The binder covers a patch of strands and neighboring loops on the sensory transduction regulator from Nostoc, a surface that mixes aromatic and aliphatic side chains with polar and charged ones. All structures and binding outcomes here are a computer model's predictions, and none is measured.

Target sequence: MTIHFIMTALLEAGWRSTLTDDYWLLIPVEEGHRAFFISFYCQEEHKMLSAKGNIPVYVPEEKESVILEFINYANYRIPVGNLELDINSKQVYFKIGMFFENIQLNPQLVHNIAQEVCQGVQDFWLSIPSILEDEMAIEDAFQKANLN

Starting binder, 63 residues in two helices joined by a loop: SPEELEEELDELQDEFDDLFVELLRAAIKAGDDEAIKKIVLTYLQGWKSYVETKHAIRELASQ

Folding the sequences together gives this model.
């Protein structure tokens, strides 16, 4: 299964992962006071893979509109990947999806995807609470991301 | 009050998040893959419970 290849490739690149019973790969990321997950999932029939990283901040219903406005603002300006709000977990995610039909997956591509998702989560880590808690304007919250 | 319950829930989740970071860090240092798996899955269940409990508290507040 492609998910097992991804798991092996992640390990070779230095990423620890856990395979769930429903075949999600979860990569716990810990840095300072931050912890989040990168998840990989494959839809084998359609040769599609997606990788997502969460920002573990609860988005209350009354703030969903401003968060969605921020997401649209940021997504227009992000060259790769996208932010999204997950209505079940009430968290913002940074996602990269791709088709790999007629493309050979290799460990370097898997590593690059994991690294870009990790970077996307970290880039926007402070933007979300700034909007929710400090009521920062979405343009300022985007500049706060400072893509490094 | 519902507001006080939500505040207490948020504080408990903050404490759980801090504990998760410390436990995960220790398990990674030990190279204990089974502990890592258990910690990760426990955290995910905890977040699900937190969201469900928040919804329940907010539903009470709307009555």
């Amino acid at each position: 299964m492609t998910i097992h290849f991804i798991m092996t490739a992640l390990l070779e690149a230095g990423w620890r992962s856990t395979l769930t019973d429903d075949y999600w790969l979860l990569i716990p990321v810990e840095e300072g006071h931050r912890a989040f997950f990168i998840s990989f999932y494959c839809q084998e029939e359609h040769k599609m893979l997606s990788a997502k990283g969460n920002i573990p901040v609860y988005v209350p219903e009354e703030k969903e509109s401003v968060i969605l406005e921020f997401i649209n603002y940021a997504n227009y300006r992000i060259p790769v990947g996208n932010l999204e709000l997950d209505i079940n977990s009430k968290q913002v995610y940074f996602k990269i999806g791709m088709f790999f039909e007629n493309i050979q997956l290799n460990p370097q591509l898997v590593h690059n995807i994991a690294q870009e998702v990790c970077q996307g989560v970290q880039d926007f880590w402070l933007s979300i609470p700034s909007i929710l808690e400090d009521e920062m304007a979405i343009e300022d919250a985007f500049q706060k991301a400072n893509l490094n | 009050s519902p507001e006080e319950l939500e505040e207490e829930l948020d504080e408990l989740q903050d404490e759980f998040d801090d504990l998760f970071v410390e436990l995960l860090r220790a398990a990674i240092k030990a190279g204990d893959d089974e502990a890592i798996k258990k910690i990760v899955l426990t955290y995910l269940q905890g977040w699900k419970s937190y969201v469900e409990t928040k919804h329940a508290i907010r539903e009470l507040a709307s009555q």

Each design is made from the template, the best binder so far, and compared with it. Edited residues always belong to the binder.

## Design 1

Phe20 rests against the target's Ala35 and Phe37, and Leu24 against its Pro28. What comes of Phe20 to Met with Leu24 to Phe, both in the first helix?

Result: The design ranks far worse, and no reliable bound arrangement emerges. Losing one ring or crowding in another may spoil the fit.

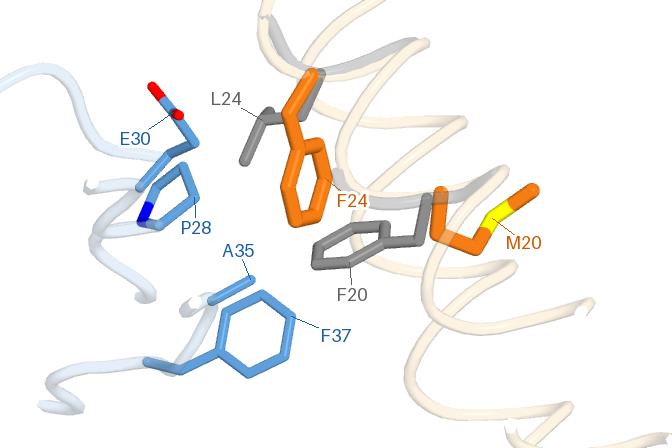
Phe20 to Met and Leu24 to Phe, with old side chains gray, new ones orange, and target Pro28, Glu30, Ala35 and Phe37 blue. These views use one predicted model apiece and draw its polar contacts as dashes; the text counts only contacts that most of the models share.

## Design 2

In the second helix, Asp33 forms a salt bridge with target Arg16, and Ile36 lies against the same arginine. How do Asp33 to Glu and Ile36 to Val fare?

Result: They rank far worse, leaving the binder's placement uncertain. Both edits conserve chemistry, so side-chain length may matter here.

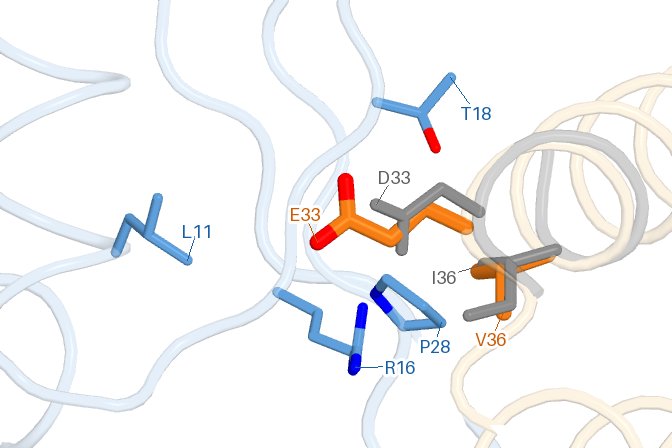
Asp33 to Glu and Ile36 to Val near target Arg16, Thr18 and Pro28.

## Design 3

Gln13, in the first helix, has no consistent contact with the target. What does Gln13 to Ala do?

Result: It ranks better and becomes the template. Ala13 nestles against target Tyr58, perhaps because a small side chain lets the helix approach the ring. Several other binder residues also change partners.

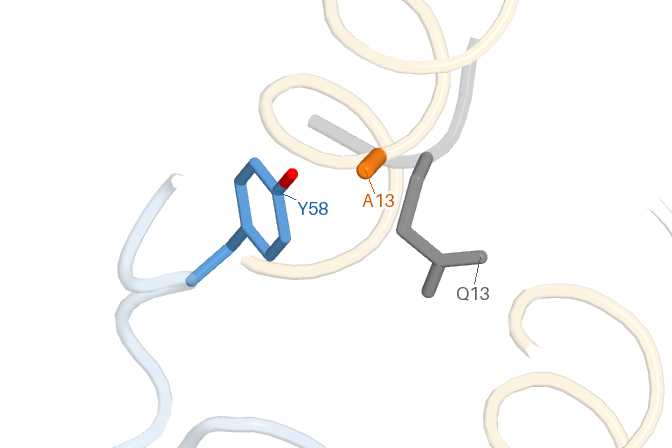
Gln13 to Ala beside target Tyr58.

## Design 4

Leu24 now sits against target Ala35 and Phe36, while Lys29, late in the first helix, grazes target Glu30. What follows from Leu24 to Arg and Lys29 to Arg?

Result: The pair ranks far worse, with no dependable model of the complex. A charge in the nonpolar setting of position 24 is a plausible cause, though that edit is not tested alone.

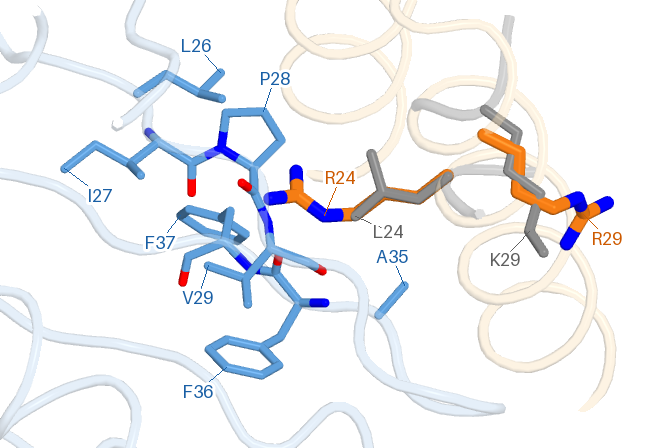
Leu24 to Arg and Lys29 to Arg with target Pro28, Ala35, Phe36 and Phe37.

## Design 5

On the second helix, Lys37 brushes target Thr18 and Leu26, and Leu44 fits against target Trp24 and Phe37. Where do Lys37 to Arg and Leu44 to Phe leave the design?

Result: It ranks far worse and cannot be placed with confidence. A rigid ring at 44 might crowd the target's aromatics, but either edit could be responsible.

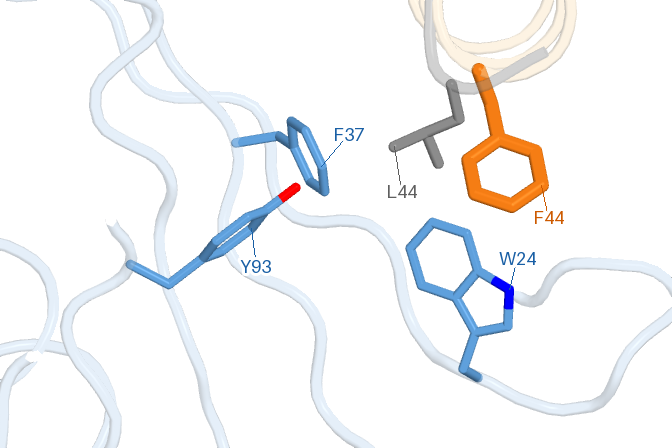
Leu44 to Phe among target Trp24, Phe37 and Tyr93.

## Design 6

Ala13 lies against target Tyr58, which Lys54 of the second helix only skims. What is the effect of Ala13 to Leu with Lys54 to Val?

Result: This design ranks worse. Leu13 still meets the ring, but binder Asp10 and Tyr50 lose their hydrogen bonds to it, and Asp10 ends up near the like charge of target Glu62. The bulkier leucine may push these neighbors out of position.

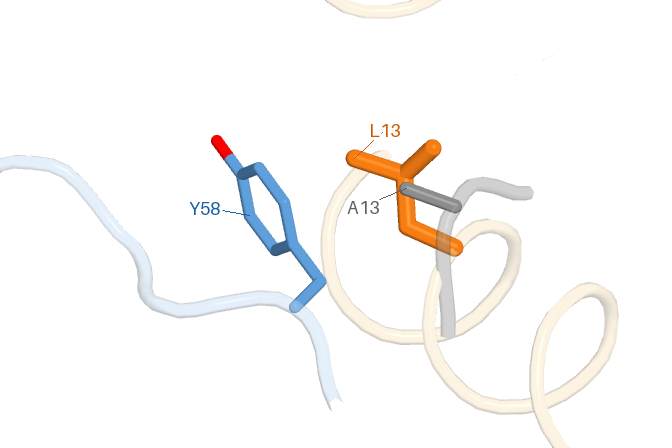
Ala13 to Leu beside target Tyr58.

## Design 7

In the first helix, Asp10 touches and hydrogen-bonds to target Tyr58. Arg25 lies along target His33 to Ala35, with a salt bridge to Glu30 and a hydrogen bond to the Gly32 backbone. How do Asp10 to Ile and Arg25 to Gly rank?

Result: Far worse, and without a trustworthy bound structure. Both edits remove polar groups that probably help seat the binder, and glycine may also loosen the helix.

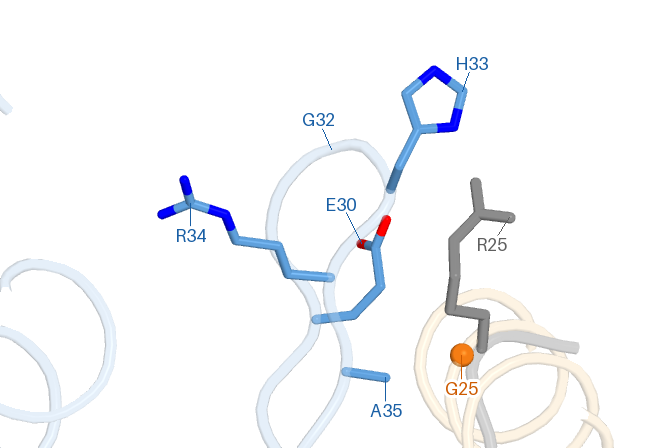
Arg25 to Gly near target Glu30, Gly32, His33, Arg34 and Ala35.

## Design 8

Val21, in the first helix, contacts target Pro56, and Lys54 just reaches target Tyr58. What happens with Val21 to Ile and Lys54 to Arg?

Result: These modest edits rank far worse. The predicted complex is too uncertain for contacts to explain why.

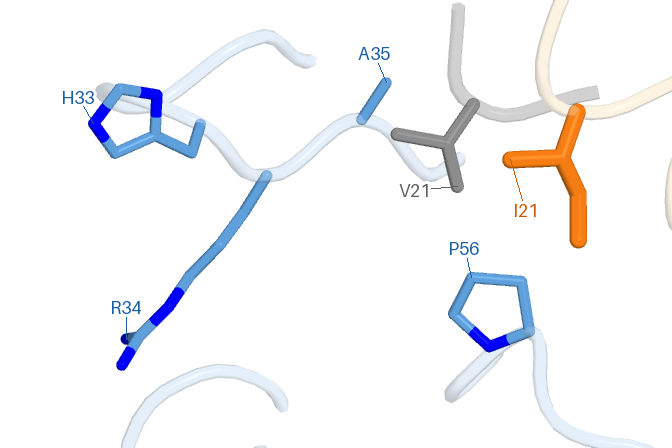
Val21 to Ile with target His33, Arg34, Ala35 and Pro56.

## Design 9

Val21 meets target Pro56, and Arg25 holds the target loop around Glu30. What do Val21 to Ala and Arg25 to Pro bring?

Result: The design ranks worse. Ala21 has no lasting contact, and Pro25 keeps only target Ala35. The second helix gains some contacts while the first loses others at target Pro56 and Tyr58. The missing salt bridge and proline's tendency to distort helices may both contribute.

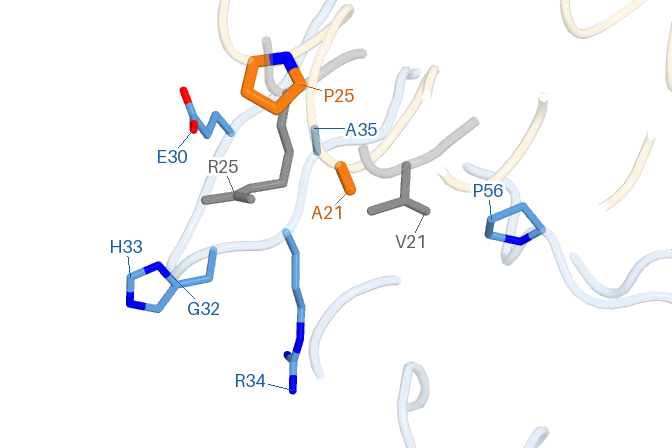
Val21 to Ala and Arg25 to Pro near target Glu30, Ala35 and Pro56.

## Design 10

Asp10 leans on target Tyr58 and hydrogen-bonds to it. How does Asp10 to Met fare on its own?

Result: It ranks worse. Met10 makes only glancing contact with target Tyr58, Pro60 and Glu62, which suggests that a flexible nonpolar chain cannot make up for the hydrogen bond.

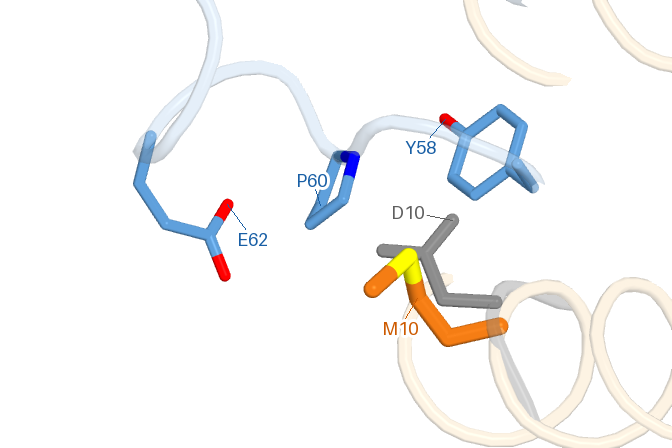
Asp10 to Met with target Tyr58, Pro60 and Glu62.

## Design 11

Lys29 grazes target Glu30, and Gly31, in the binder's loop, lightly touches target Arg16. What comes of Lys29 to Arg with Gly31 to Asn?

Result: The pair ranks better, and both edits enter the template. Arg29 forms a salt bridge with target Glu30, and Asn31 hydrogen-bonds to target Arg16. Either new polar link could account for the gain.

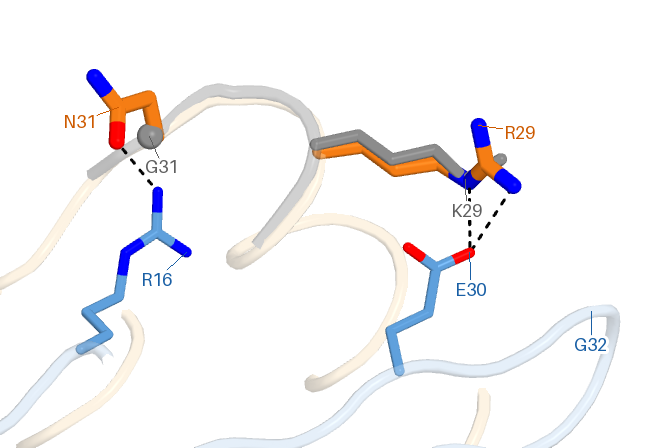
Lys29 to Arg and Gly31 to Asn with target Arg16, Glu30 and Gly32.

## Design 12

Asp14, in the first helix, makes marginal contact with target Tyr58. What does Asp14 to Arg change?

Result: The design ranks better and is the new template. Arg14 lies against the tyrosine, probably because its long chain offers the ring more surface. Binder Leu44 and Val51 gain contact with target Gln91 and Lys90 respectively, while Asp10 stops leaning on the ring.

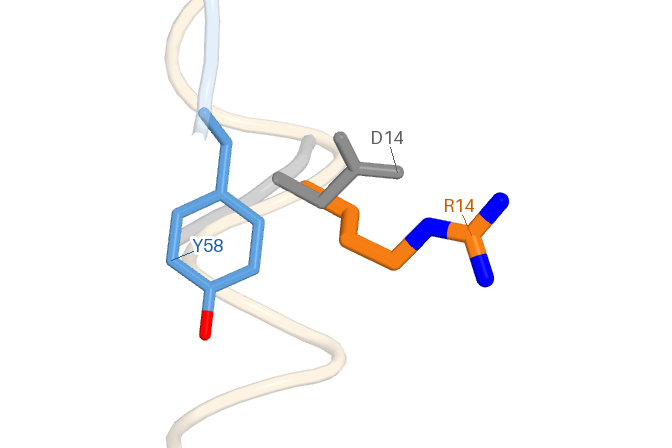
Asp14 to Arg beside target Tyr58.

## Design 13

Leu44 now touches target Trp24, Phe37 and Gln91. How does Leu44 to His compare?

Result: Histidine ranks worse. It keeps target Phe37 and hydrogen-bonds to Gln91 but loses Trp24. A polar ring seems to suit this largely aromatic patch less well than leucine does.

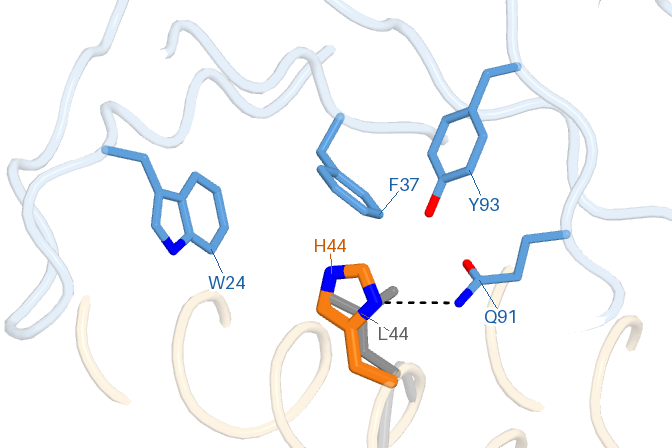
Leu44 to His among target Trp24, Phe37, Gln91 and Tyr93.

## Design 14

Asp17, in the first helix, lies over target Pro56 and Val57 and hydrogen-bonds to the Tyr58 backbone. Ile39, in the second, has no regular target partner. What follows from Asp17 to Val and Ile39 to Thr?

Result: Together they rank better, and both are carried forward. Val17 trades the hydrogen bond for nonpolar contact across target Pro56, Val57 and Tyr58. Binder Tyr43 and Trp47 gain hydrogen bonds to target Gln91, as some contact with target Lys90 is lost. Valine's match to the hydrophobic loop is the likelier cause, but an indirect effect of Thr39 remains possible.

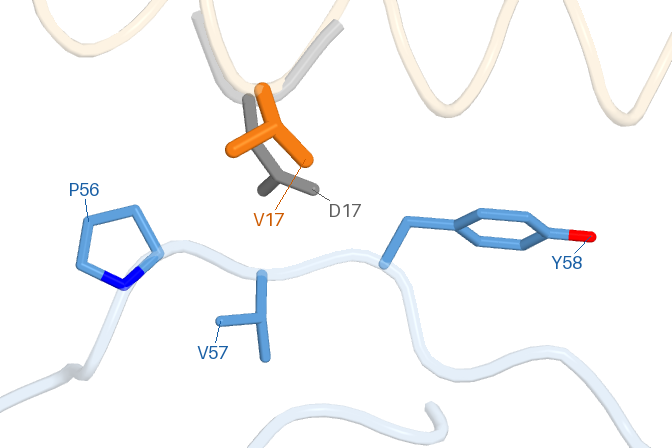
Asp17 to Val with target Pro56, Val57 and Tyr58.

## Design 15

Asp32, in the loop, skims target Arg16, and binder Arg58, late in the second helix, forms a salt bridge with target Glu61. Where do Asp32 to Asn and Arg58 to Lys rank?

Result: About level with the template, which stays. Lys58 preserves the bridge and Asn32 remains peripheral, so either positive side chain appears adequate at 58.

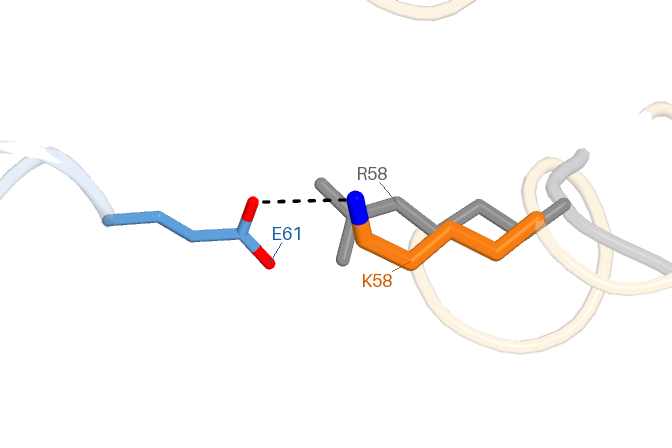
Arg58 to Lys beside target Glu61.

## Design 16

Val51, in the second helix, rests on Ser89 in a target loop. What is the effect of Val51 to Arg?

Result: The ranking is essentially unchanged, and the edit is not kept. Arg51 meets target Asn88 instead, apparently an even exchange.

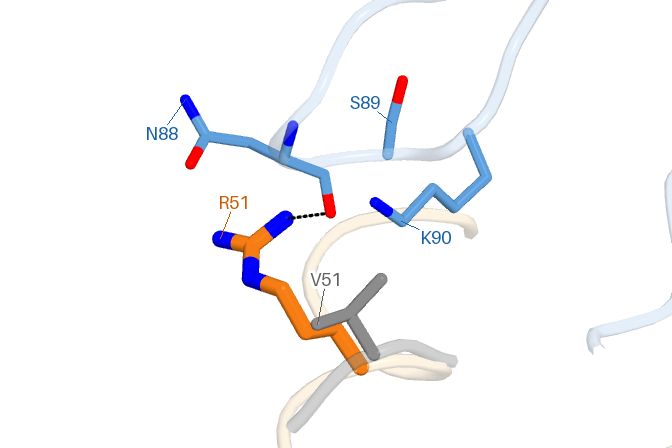
Val51 to Arg near target Asn88, Ser89 and Lys90.

## Design 17

In the current template, Arg29 only brushes target Glu30. What does Arg29 to Met do?

Result: It ranks about the same, and the template keeps arginine. Met29 has no persistent contact, suggesting that this position contributes little by now.

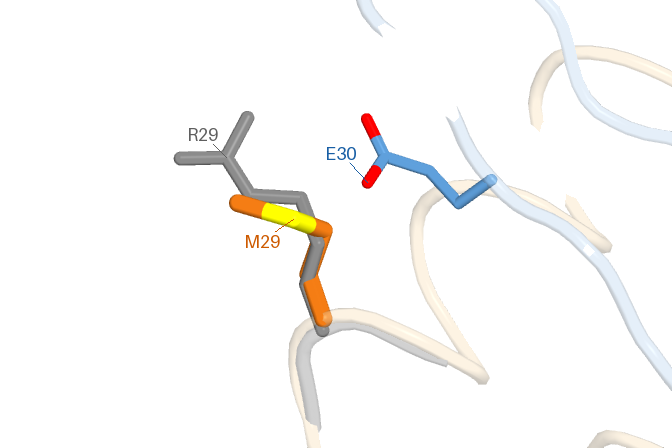
Arg29 to Met beside target Glu30.

## Design 18

Phe20 sits against target Phe37 and Pro56, and Val40, in the second helix, against target Leu26 and Phe37. How do Phe20 to Leu and Val40 to Phe fare?

Result: The design ranks far worse. Phe40 extends its reach to target Trp24, but Leu20 loses its partners and binder Leu44 parts from target Trp24 and Phe37. The new ring may displace Leu44 without replacing the ring removed at 20.

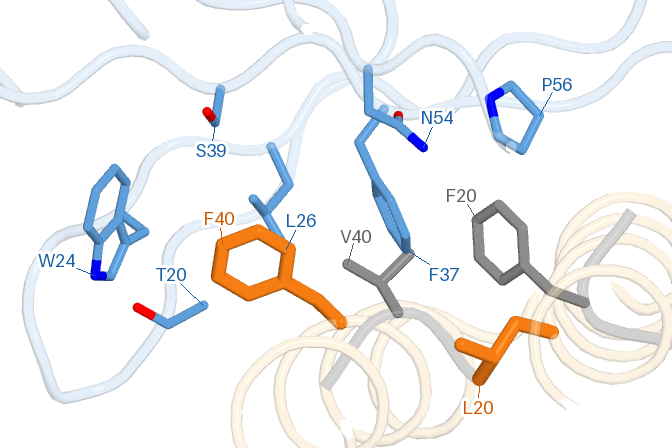
Phe20 to Leu and Val40 to Phe with target Trp24, Leu26, Phe37 and Pro56.

## What the predictions favor

The best binder is Design 14, which ranks far better than the start and has a confidently predicted interface. It carries Gln13 to Ala, Asp14 to Arg, Asp17 to Val, Lys29 to Arg, Gly31 to Asn and Ile39 to Thr.

Final sequence: SPEELEEELDELAREFVDLFVELLRAAIRANDDEAIKKTVLTYLQGWKSYVETKHAIRELASQ

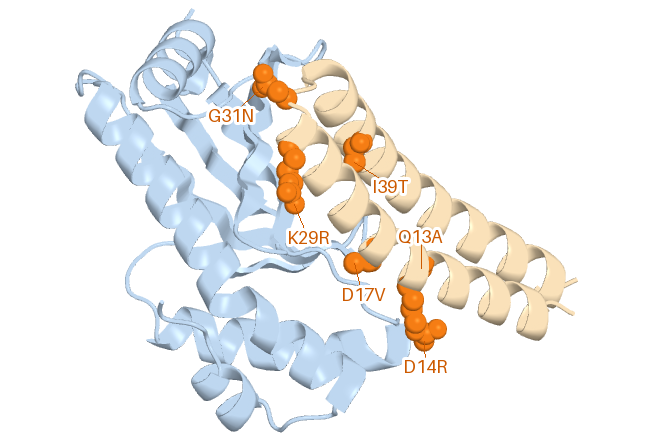
The final complex, with the target pale blue, the binder pale orange and side chains that differ from the start as orange spheres.

Around target Tyr58, the predictions favor a hydrogen-bonding Asp10, a small Ala13 and a long Arg14, each supported by a single edit. Binder Val17, Trp47 and Tyr50 also surround that ring, while Tyr43 and Trp47 hydrogen-bond to target Gln91. These aromatic residues are never edited, so their role is inferred from contacts alone.

Over the target's strands, the favored binder presents nonpolar side chains of closely matched size: Phe20, Leu24, Val40 and Leu44. At the rim it offers polar partners, with Arg25 for target Glu30, Asn31 and Asp33 for target Arg16, and a positive charge at 58 for target Glu61. Binder positions 29 and 51 appear more tolerant.

The predictions argue against methionine at 10 and histidine at 44. Less certainly, since the evidence comes from paired edits, they also disfavor giving up Phe20, putting glycine or proline at 25, adding charge at 24, or crowding an aromatic ring into 24, 40 or 44.